The target is a DUF3572 domain-containing protein from Alphaproteobacteria.

Target sequence: MNQELADITALQAVAYLLSDEKRISWLLGETGLSSDELRLSPDNPDILAGILDFLLAHEEILIDFCACNELDPNLLQQIRPFFPGAYQEFHTP

Starting nanobody, numbered sequentially along the chain: QVQLQESGGGLVQPGGSLRLSCAASGSTFDILLMGWYRQVPGKERELVATITGSGRAIFADSARGRFTISRGNAKNTVYLQMNNLKPEDTAVYYCWSLIFGDIFRLTWGQGTQVTVSS

In silico complex, binder last:
């Protein structure tokens, strides 16, 4: 597991969510992200973190995303620490 | 609407190089992400590389160190330079793009065959 694989996986998640109007609406409404932020900076690490958190909070969408992209559902949990706000950083003062 | 046109595939010997091109054309749009998938017959598509609107390039493990990805001047064209090709790189290579016009849209090209064989 490395940063590049984590980044690729997160960008696949962006493409998956942004390609469906219902998923976009749900994402924006729940996360508070703006449509402009997604348009201008879809590869921003903070945005990618929010996208991953959205998927991790919604098992049905997570499973579908992983099936569409041939990914292990556990992979998203494994890549989350590569992005800002990970719980593993909680131990830092 | 937006069309992706791949070119540059072909037959090459092991150790050789190919440069794939993908051009996006159509109505006014913002290209947010572009990249390449490949598919070996009988297998599902595998991601090869992605380049972002800011020019950040990201590679799958199988491509790292041998392939590079770049965008053209107008940012509507992406290139995949493939060096030191191996028989296992034989596949159909598909360009893809996440674009924004009046909605977000994921678009795929028709594919270009790359064959690495002696």
């Amino acid at each position: 597991m490395n940063q590049e694989l984590a980044d690729i996986t997160a960008l696949q998640a962006v493409a998956y969510l942004l390609s469906d109007e219902k998923r976009i609406s749900w994402l924006l409404g729940e996360t508070g992200l703006s449509s402009d932020e997604l348009r201008l900076s879809p590869d921003n690490p903070d945005i990618l973190a929010g996208i991953l958190d959205f998927l991790l909070a919604h098992e049905e969408i997570l499973i579908d995303f992983c099936a569409c992209n041939e990914l292990d559902p556990n992979l998203l949990q494994q890549i989350r620490p590569f992005f800002p706000g990970a719980y593993q950083e909680f131990h830092t003062p | 609407q937006v069309q992706l046109q791949e070119s540059g595939g072909g037959l090459v010997q092991p150790g050789g190089s190919l440069r794939l091109s993908c051009a996006a054309s159509g109505s006014t749009f913002d290209i947010l992400l572009m990249g390449w998938y490949r598919q070996v017959p009988g297998k599902e598509r595998e991601l090869v590389a992605t380049i972002t609107g800011s020019g950040r390039a990201i590679f799958a493990d199988s491509a790292r160190g041998r392939f590079t990805i770049s965008r053209g001047n107008a940012k509507n064209t992406v290139y995949l330079q493939m060096n030191n090709l191996k028989p296992e790189d034989t596949a159909v290579y598909y360009c893809w793009s996440l674009i924004f016009g009046d909605i977000f849209r994921l678009t795929w090209g028709q594919g270009t065959q790359v064959t690495v064989s002696s």

All structures and all gains or losses in binding were predicted by computation, and none was checked experimentally.

The first round introduced S54D/L98M/F100D/F104M into the nanobody, and the variant ranked lower. It could not be placed reliably on the target. Originally, binder S54 had hydrogen bonded to target D43, so an aspartate there probably set like charges together. In CDR3, L98, F100 and F104 had covered target A15, L18, I24 and R39, and losing the aromatic rings may also have mattered.

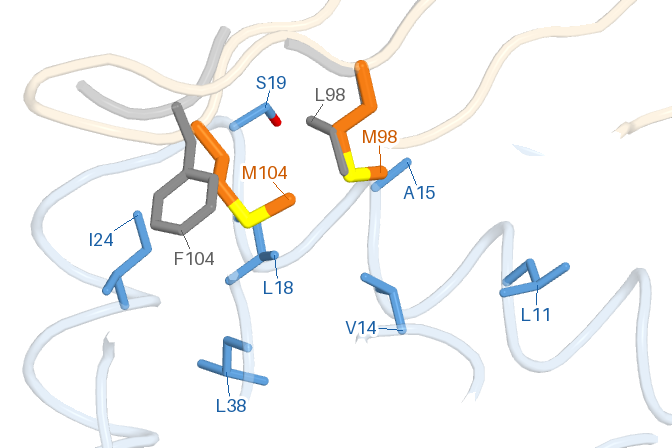
F104M and L98M overlaid on the earlier pose near target A15, L18 and I24, with old side chains gray, new ones orange and target residues blue. Here and below, any dashes link polar atoms that lie close in one sampled model; only those that persist from model to model count as bonds in the text.

R56N/I58T, again made in the starting design, was predicted to weaken binding. In CDR2, R56 had formed a salt bridge with target D7, and I58 had lain against E4, D7, I8 and L11 of the same helix. Short polar side chains presumably replaced neither the charge nor the hydrophobic cover, and no convincing complex emerged.

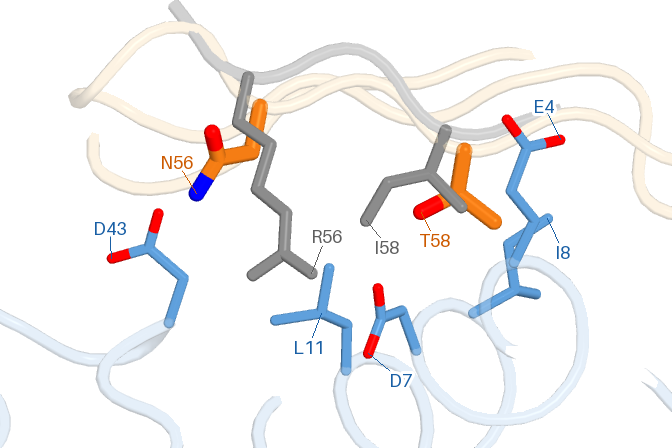
I58T and R56N overlaid on the earlier pose beside target E4, D7, I8 and L11.

L32T/R56P also ranked below the starting design, with its placement uncertain. CDR1 residue L32 had rested against target R39, and threonine offered less nonpolar surface. Proline could not preserve the salt bridge to target D7 and may have distorted CDR2.

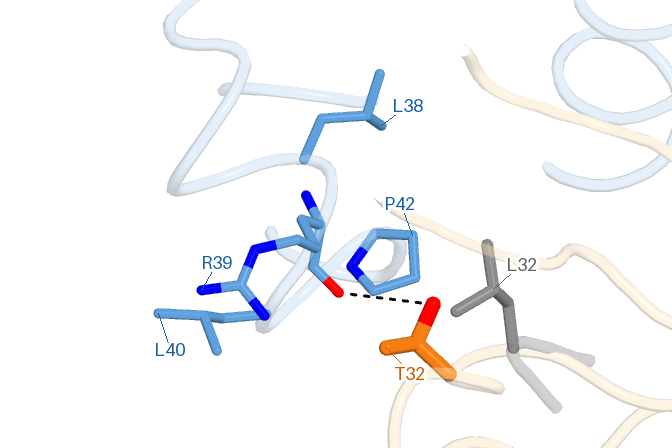
L32T near target L38, R39 and P42.

Predicted binding was stronger with I58F/I103R, which became the working design. In CDR3, I103 had only grazed target E21, whereas arginine formed a salt bridge with it. F58 kept the contacts with target D7, I8 and L11 but left E4, and binder W96 gained contact with target A15. The new charge pair was a plausible source of the gain, though it was not tested alone.

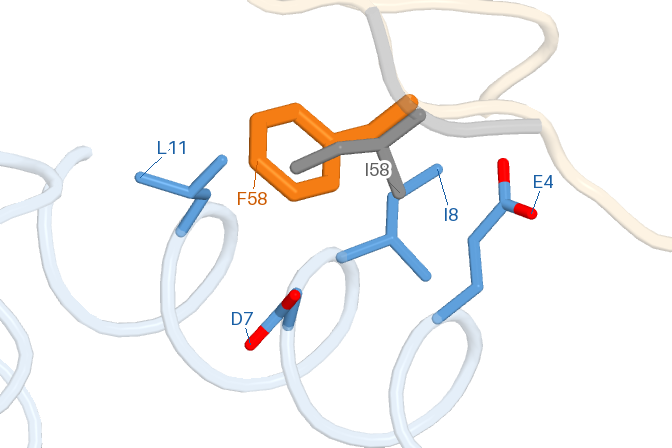
I58F beside target E4, D7, I8 and L11.

T50L/A57K, both in CDR2, was predicted to be advantageous and was carried forward. T50 had hardly reached target L11, but leucine settled against it, a good hydrophobic match. K57 remained as marginal to target E4 as alanine had been. Binder T52 and S54 also showed their hydrogen bonds to target D43 again, and R56 bonded to the backbone of that residue.

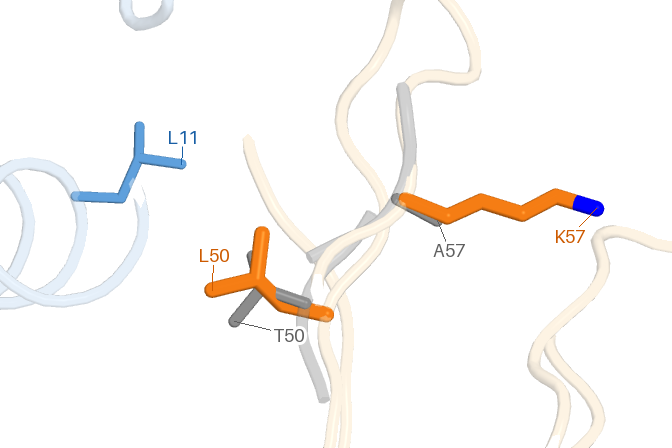
T50L and A57K with target L11.

F58L/F104Y ranked higher still and became the working design. Tyrosine retained the phenylalanine's contacts with target L18, I24 and R39, gave up S35, and added a hydrogen bond to the R39 backbone. That suggested a site suited to a ring with a polar tip. L58 traded target L11 for E4, while binder R56 lost its salt bridge and backbone hydrogen bond to target D43, apparently an affordable loss.

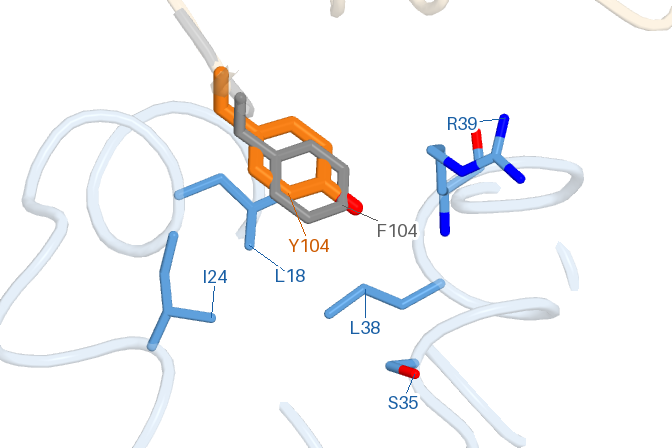
F104Y among target L18, I24, S35, L38 and R39.

L32V/Y104W was predicted to be tolerated, ranking about level, and was not kept. V32 touched target R39 and P42 as leucine had. Tryptophan reached further, to target S35 and L38, but lacked the hydrogen bond to R39. Binder D30 gained contact with R39, while T52 and S54 lost their bonds to target D43, so gains and losses may have cancelled.

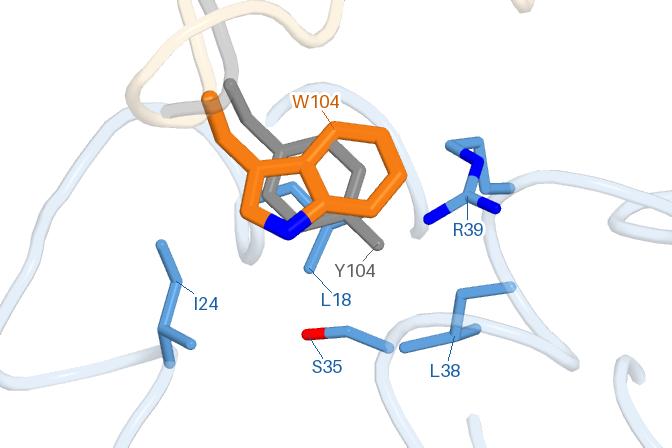
Y104W with target L18, I24, S35, L38 and R39.

With T52H/F59Y, predicted binding was much weaker, and the model found no dependable binding mode. Binder T52 had sat against target D43 and hydrogen bonded to it, in a space perhaps too tight for histidine. Binder F59 had bonded to target E4 through its backbone, which tyrosine could in principle also do, making position 52 the likelier problem.

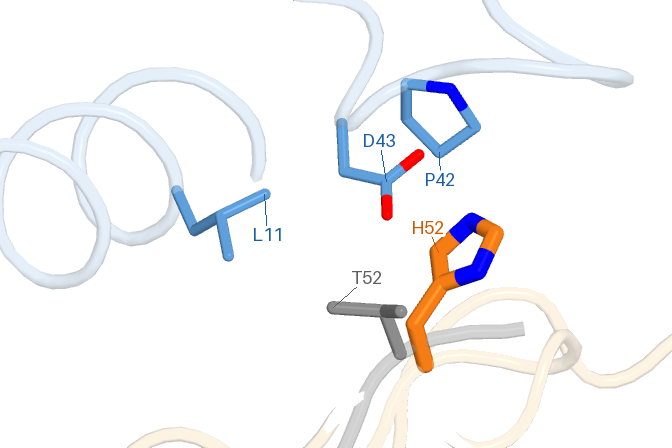
T52H near target L11, P42 and D43.

L32I/L58V/F59V/L106I was predicted to be severely damaging. I32 kept the leucine's contacts, but V58 touched only target L11 in place of E4, D7 and I8, and V59 lost the backbone bond to E4. In CDR3, residue 106 moved from target A15 and S19 to S19, D20 and E21, with a backbone bond to E21. Neither this nor a new contact between binder R56 and target D43 appeared to make up for releasing the start of the helix.

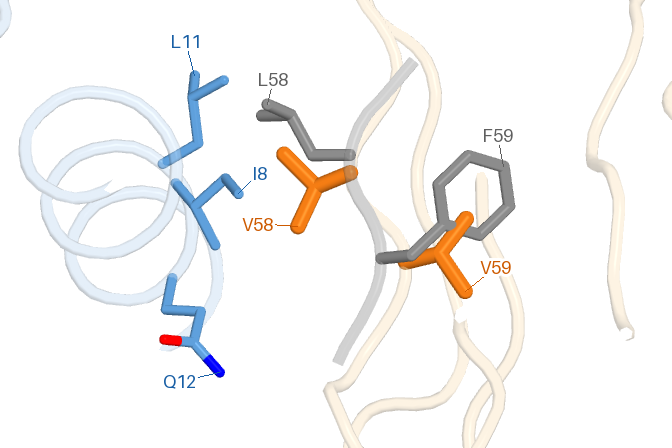
L58V and F59V near target I8, L11 and Q12, with the old binder overlaid on the new pose.

T52Y/Y104W ranked far lower and yielded no trustworthy complex. Because Y104W had been tolerated alongside L32V, suspicion fell on T52Y, which again replaced the small hydroxyl-bearing partner of target D43 with a ring.

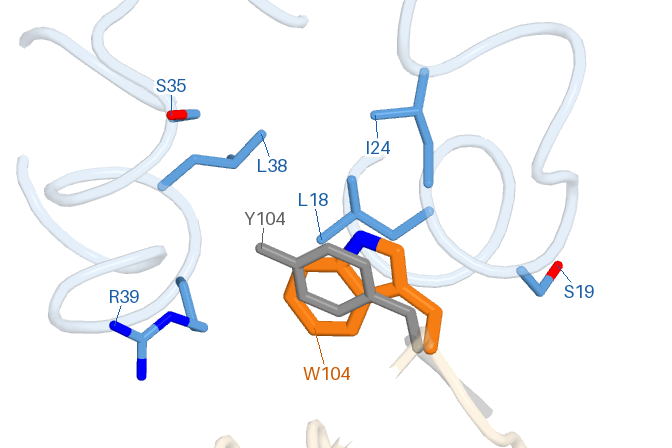
Y104W overlaid on the earlier pose near target L18, I24, L38 and R39.

D30G/L33V/S54K/F100M was predicted to impair binding greatly, leaving the orientation unresolved. Binder D30 had formed a salt bridge with target R39, F100 had leaned on the same arginine, and L33 had just brushed target L11. S54K exchanged a short hydrogen bond partner of target D43 for a long, flexible one. Even that complementary charge did not rescue the combination.

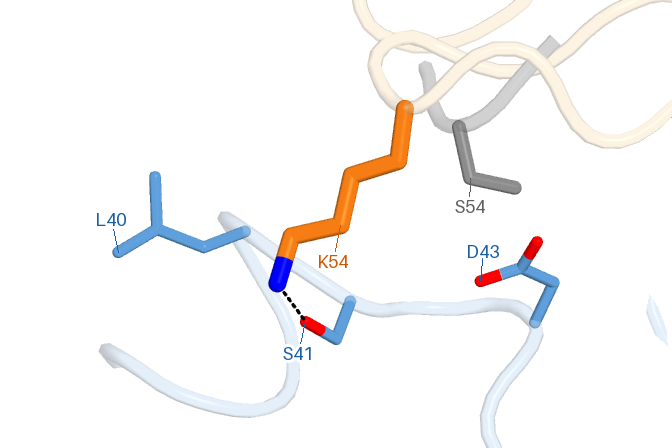
S54K beside target L40, S41 and D43.

The CDR3 pair D102G/L106Q was predicted to strengthen binding and joined the working design. L106 had lain against target A15 and S19; glutamine kept the A15 contact and added a hydrogen bond to its backbone. Position 102 made no lasting contact before or after, so any benefit was probably indirect, perhaps through loop flexibility or less negative charge near an acidic target.

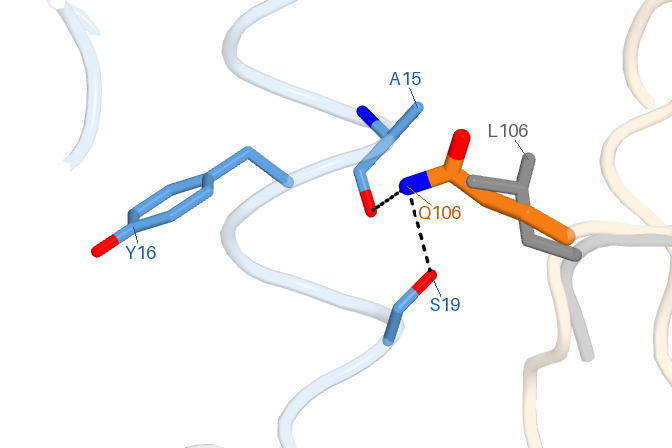
L106Q with target A15, Y16 and S19.

L58Y/F100V ranked far below the working design. Y58 added target L11 to the leucine's contacts, but V100 touched L18 instead of R39, and the nanobody shifted. Binder L50 lost target L11, Y104 lost L18, and R103 lost its salt bridge to E21. Since phenylalanine had been accepted at 58, a ring there was unlikely to be the whole explanation; the added hydroxyl or the loss of F100 may have been responsible.

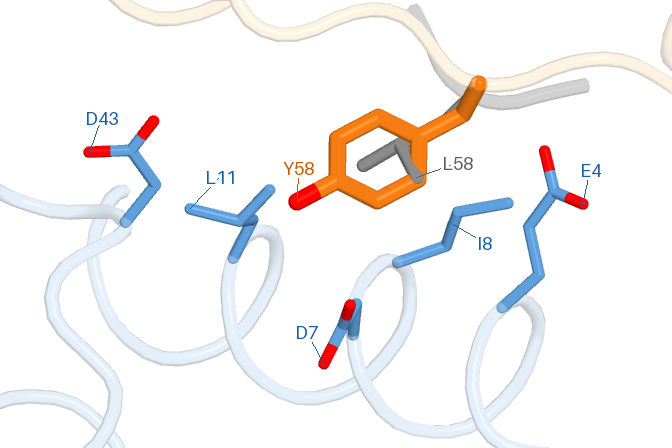
L58Y beside target E4, D7, I8, L11 and D43.

Predicted binding was also far weaker for R56Y/L58N, which had no credible placement. The pair removed the positive charge facing target D7 and put a polar amide where leucine had met I8, probably repeating the difficulty of R56N/I58T.

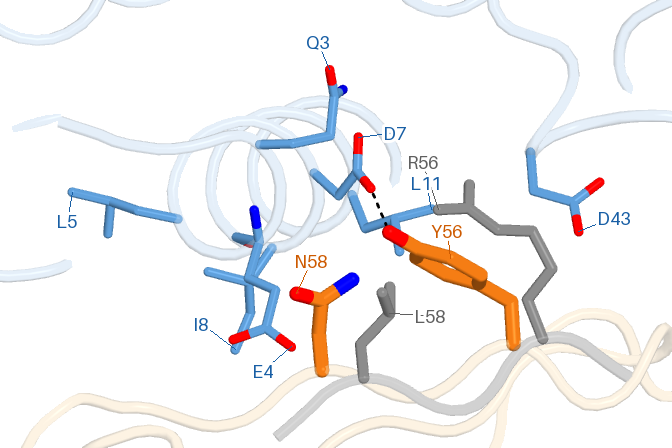
L58N and R56Y near target E4, D7, I8 and L11.

T28D/L33F/L98F/G101S was predicted to improve binding and was adopted. L33 had touched only target L11, while F33 also reached V14 and P42. Likewise, L98 had by then touched only A15, while F98 spanned V14, A15 and L18. The rings seemed to cover this hydrophobic surface more fully, although neither was tested separately. Binder positions 28 and 101 made no persistent contact, R103 gained a hydrogen bond to the target S19 backbone, and L32 let go of target R39.

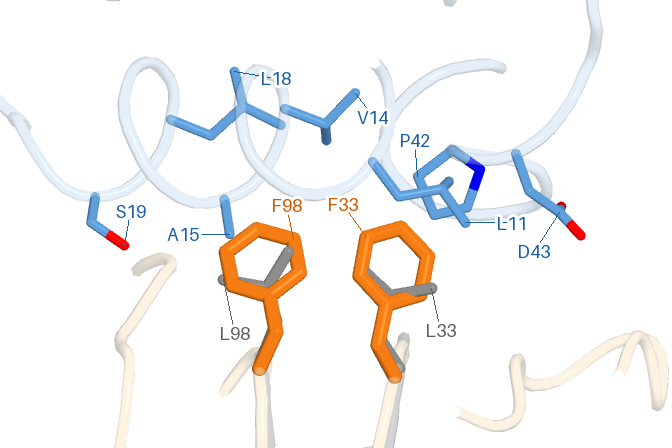
L98F and L33F against target L11, V14, A15, L18 and P42.

T52I/S54H/F100M/Y104E ranked much lower, without a reliable model of the complex. It removed the CDR2 hydroxyls that had bonded to target D43 and the CDR3 rings that had flanked R39. It also brought a charge to the site beside target L18 and I24, likely a poor setting for glutamate.

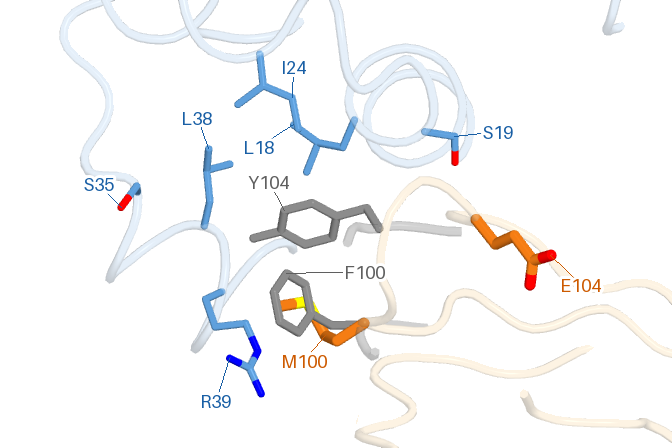
Y104E and F100M overlaid on the earlier pose near target L18, I24 and R39.

F33H/F98V was predicted to weaken binding sharply, and the docking became uncertain. A more polar ring at binder position 33 and a short side chain at 98 presumably covered target L11, V14, A15 and L18 less well than the phenylalanines had.

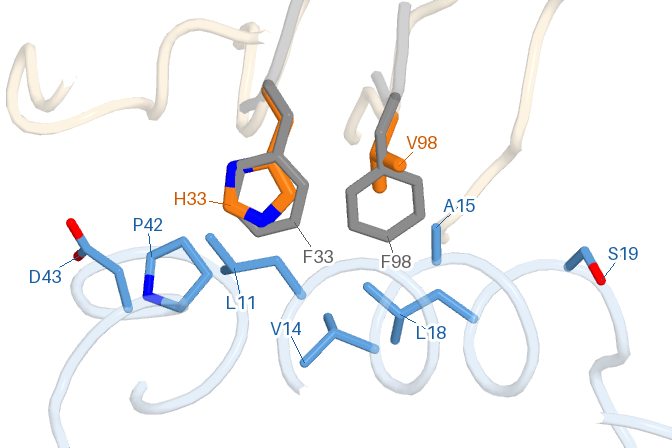
F33H and F98V near target L11, V14, A15, L18 and P42.

R56K/F98L ranked lower and was not kept. Lysine preserved the salt bridge with target D7, whereas L98 held only A15 and lost V14 and L18. The contacts therefore pointed to the missing ring, though a cost from lysine could not be excluded.

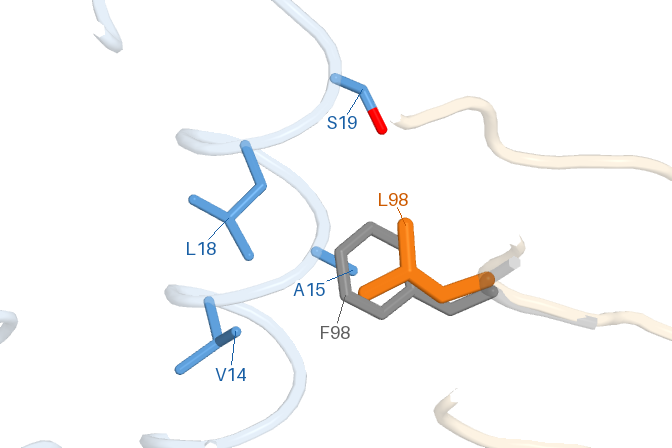
F98L beside target V14, A15, L18 and S19.

The best design overall carried T28D/L33F/T50L/A57K/I58L/L98F/G101S/D102G/I103R/F104Y/L106Q. It ranked far above the starting nanobody, and its interface was predicted with confidence.

Final sequence: QVQLQESGGGLVQPGGSLRLSCAASGSDFDILFMGWYRQVPGKERELVALITGSGRKLFADSARGRFTISRGNAKNTVYLQMNNLKPEDTAVYYCWSFIFSGRYRQTWGQGTQVTVSS

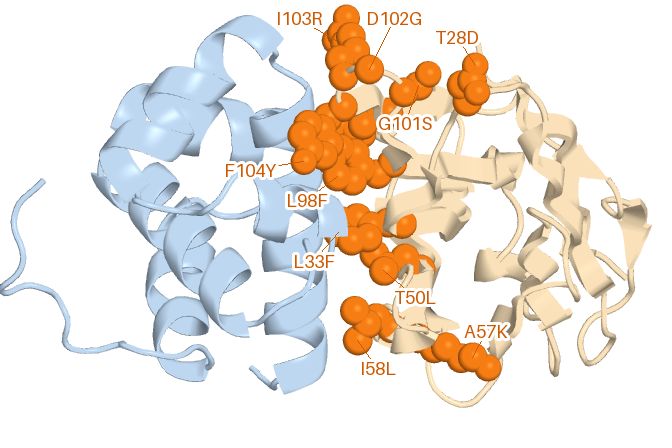
The final complex, with the target pale blue, the binder pale orange and side chains that differ from the start shown as orange spheres.

Overall, the predictions favored hydrophobic cover along the target helix from I8 to L18, supplied by phenylalanines at binder positions 33 and 98 and leucines at 50 and 58, supported by L47 and W96. They favored an aromatic at 104 against target L18, I24 and R39, with tyrosine adding a backbone hydrogen bond, and retention of F100 beside R39. Around this core, the preferred design paired binder R56, R64, R103 and D30 with target D7, E4, E21 and R39, respectively. Small hydroxyl side chains at 52 and 54 suited target D43, while binder Y37 and Q106 bonded to target Q12 and the A15 backbone.

The changes to avoid, inferred from combined mutations, were larger residues at 52, charged or bulky ones at 54, loss of the positive charge at 56, small or polar residues at 58, and removal of the rings at 33, 98, 100 and 104.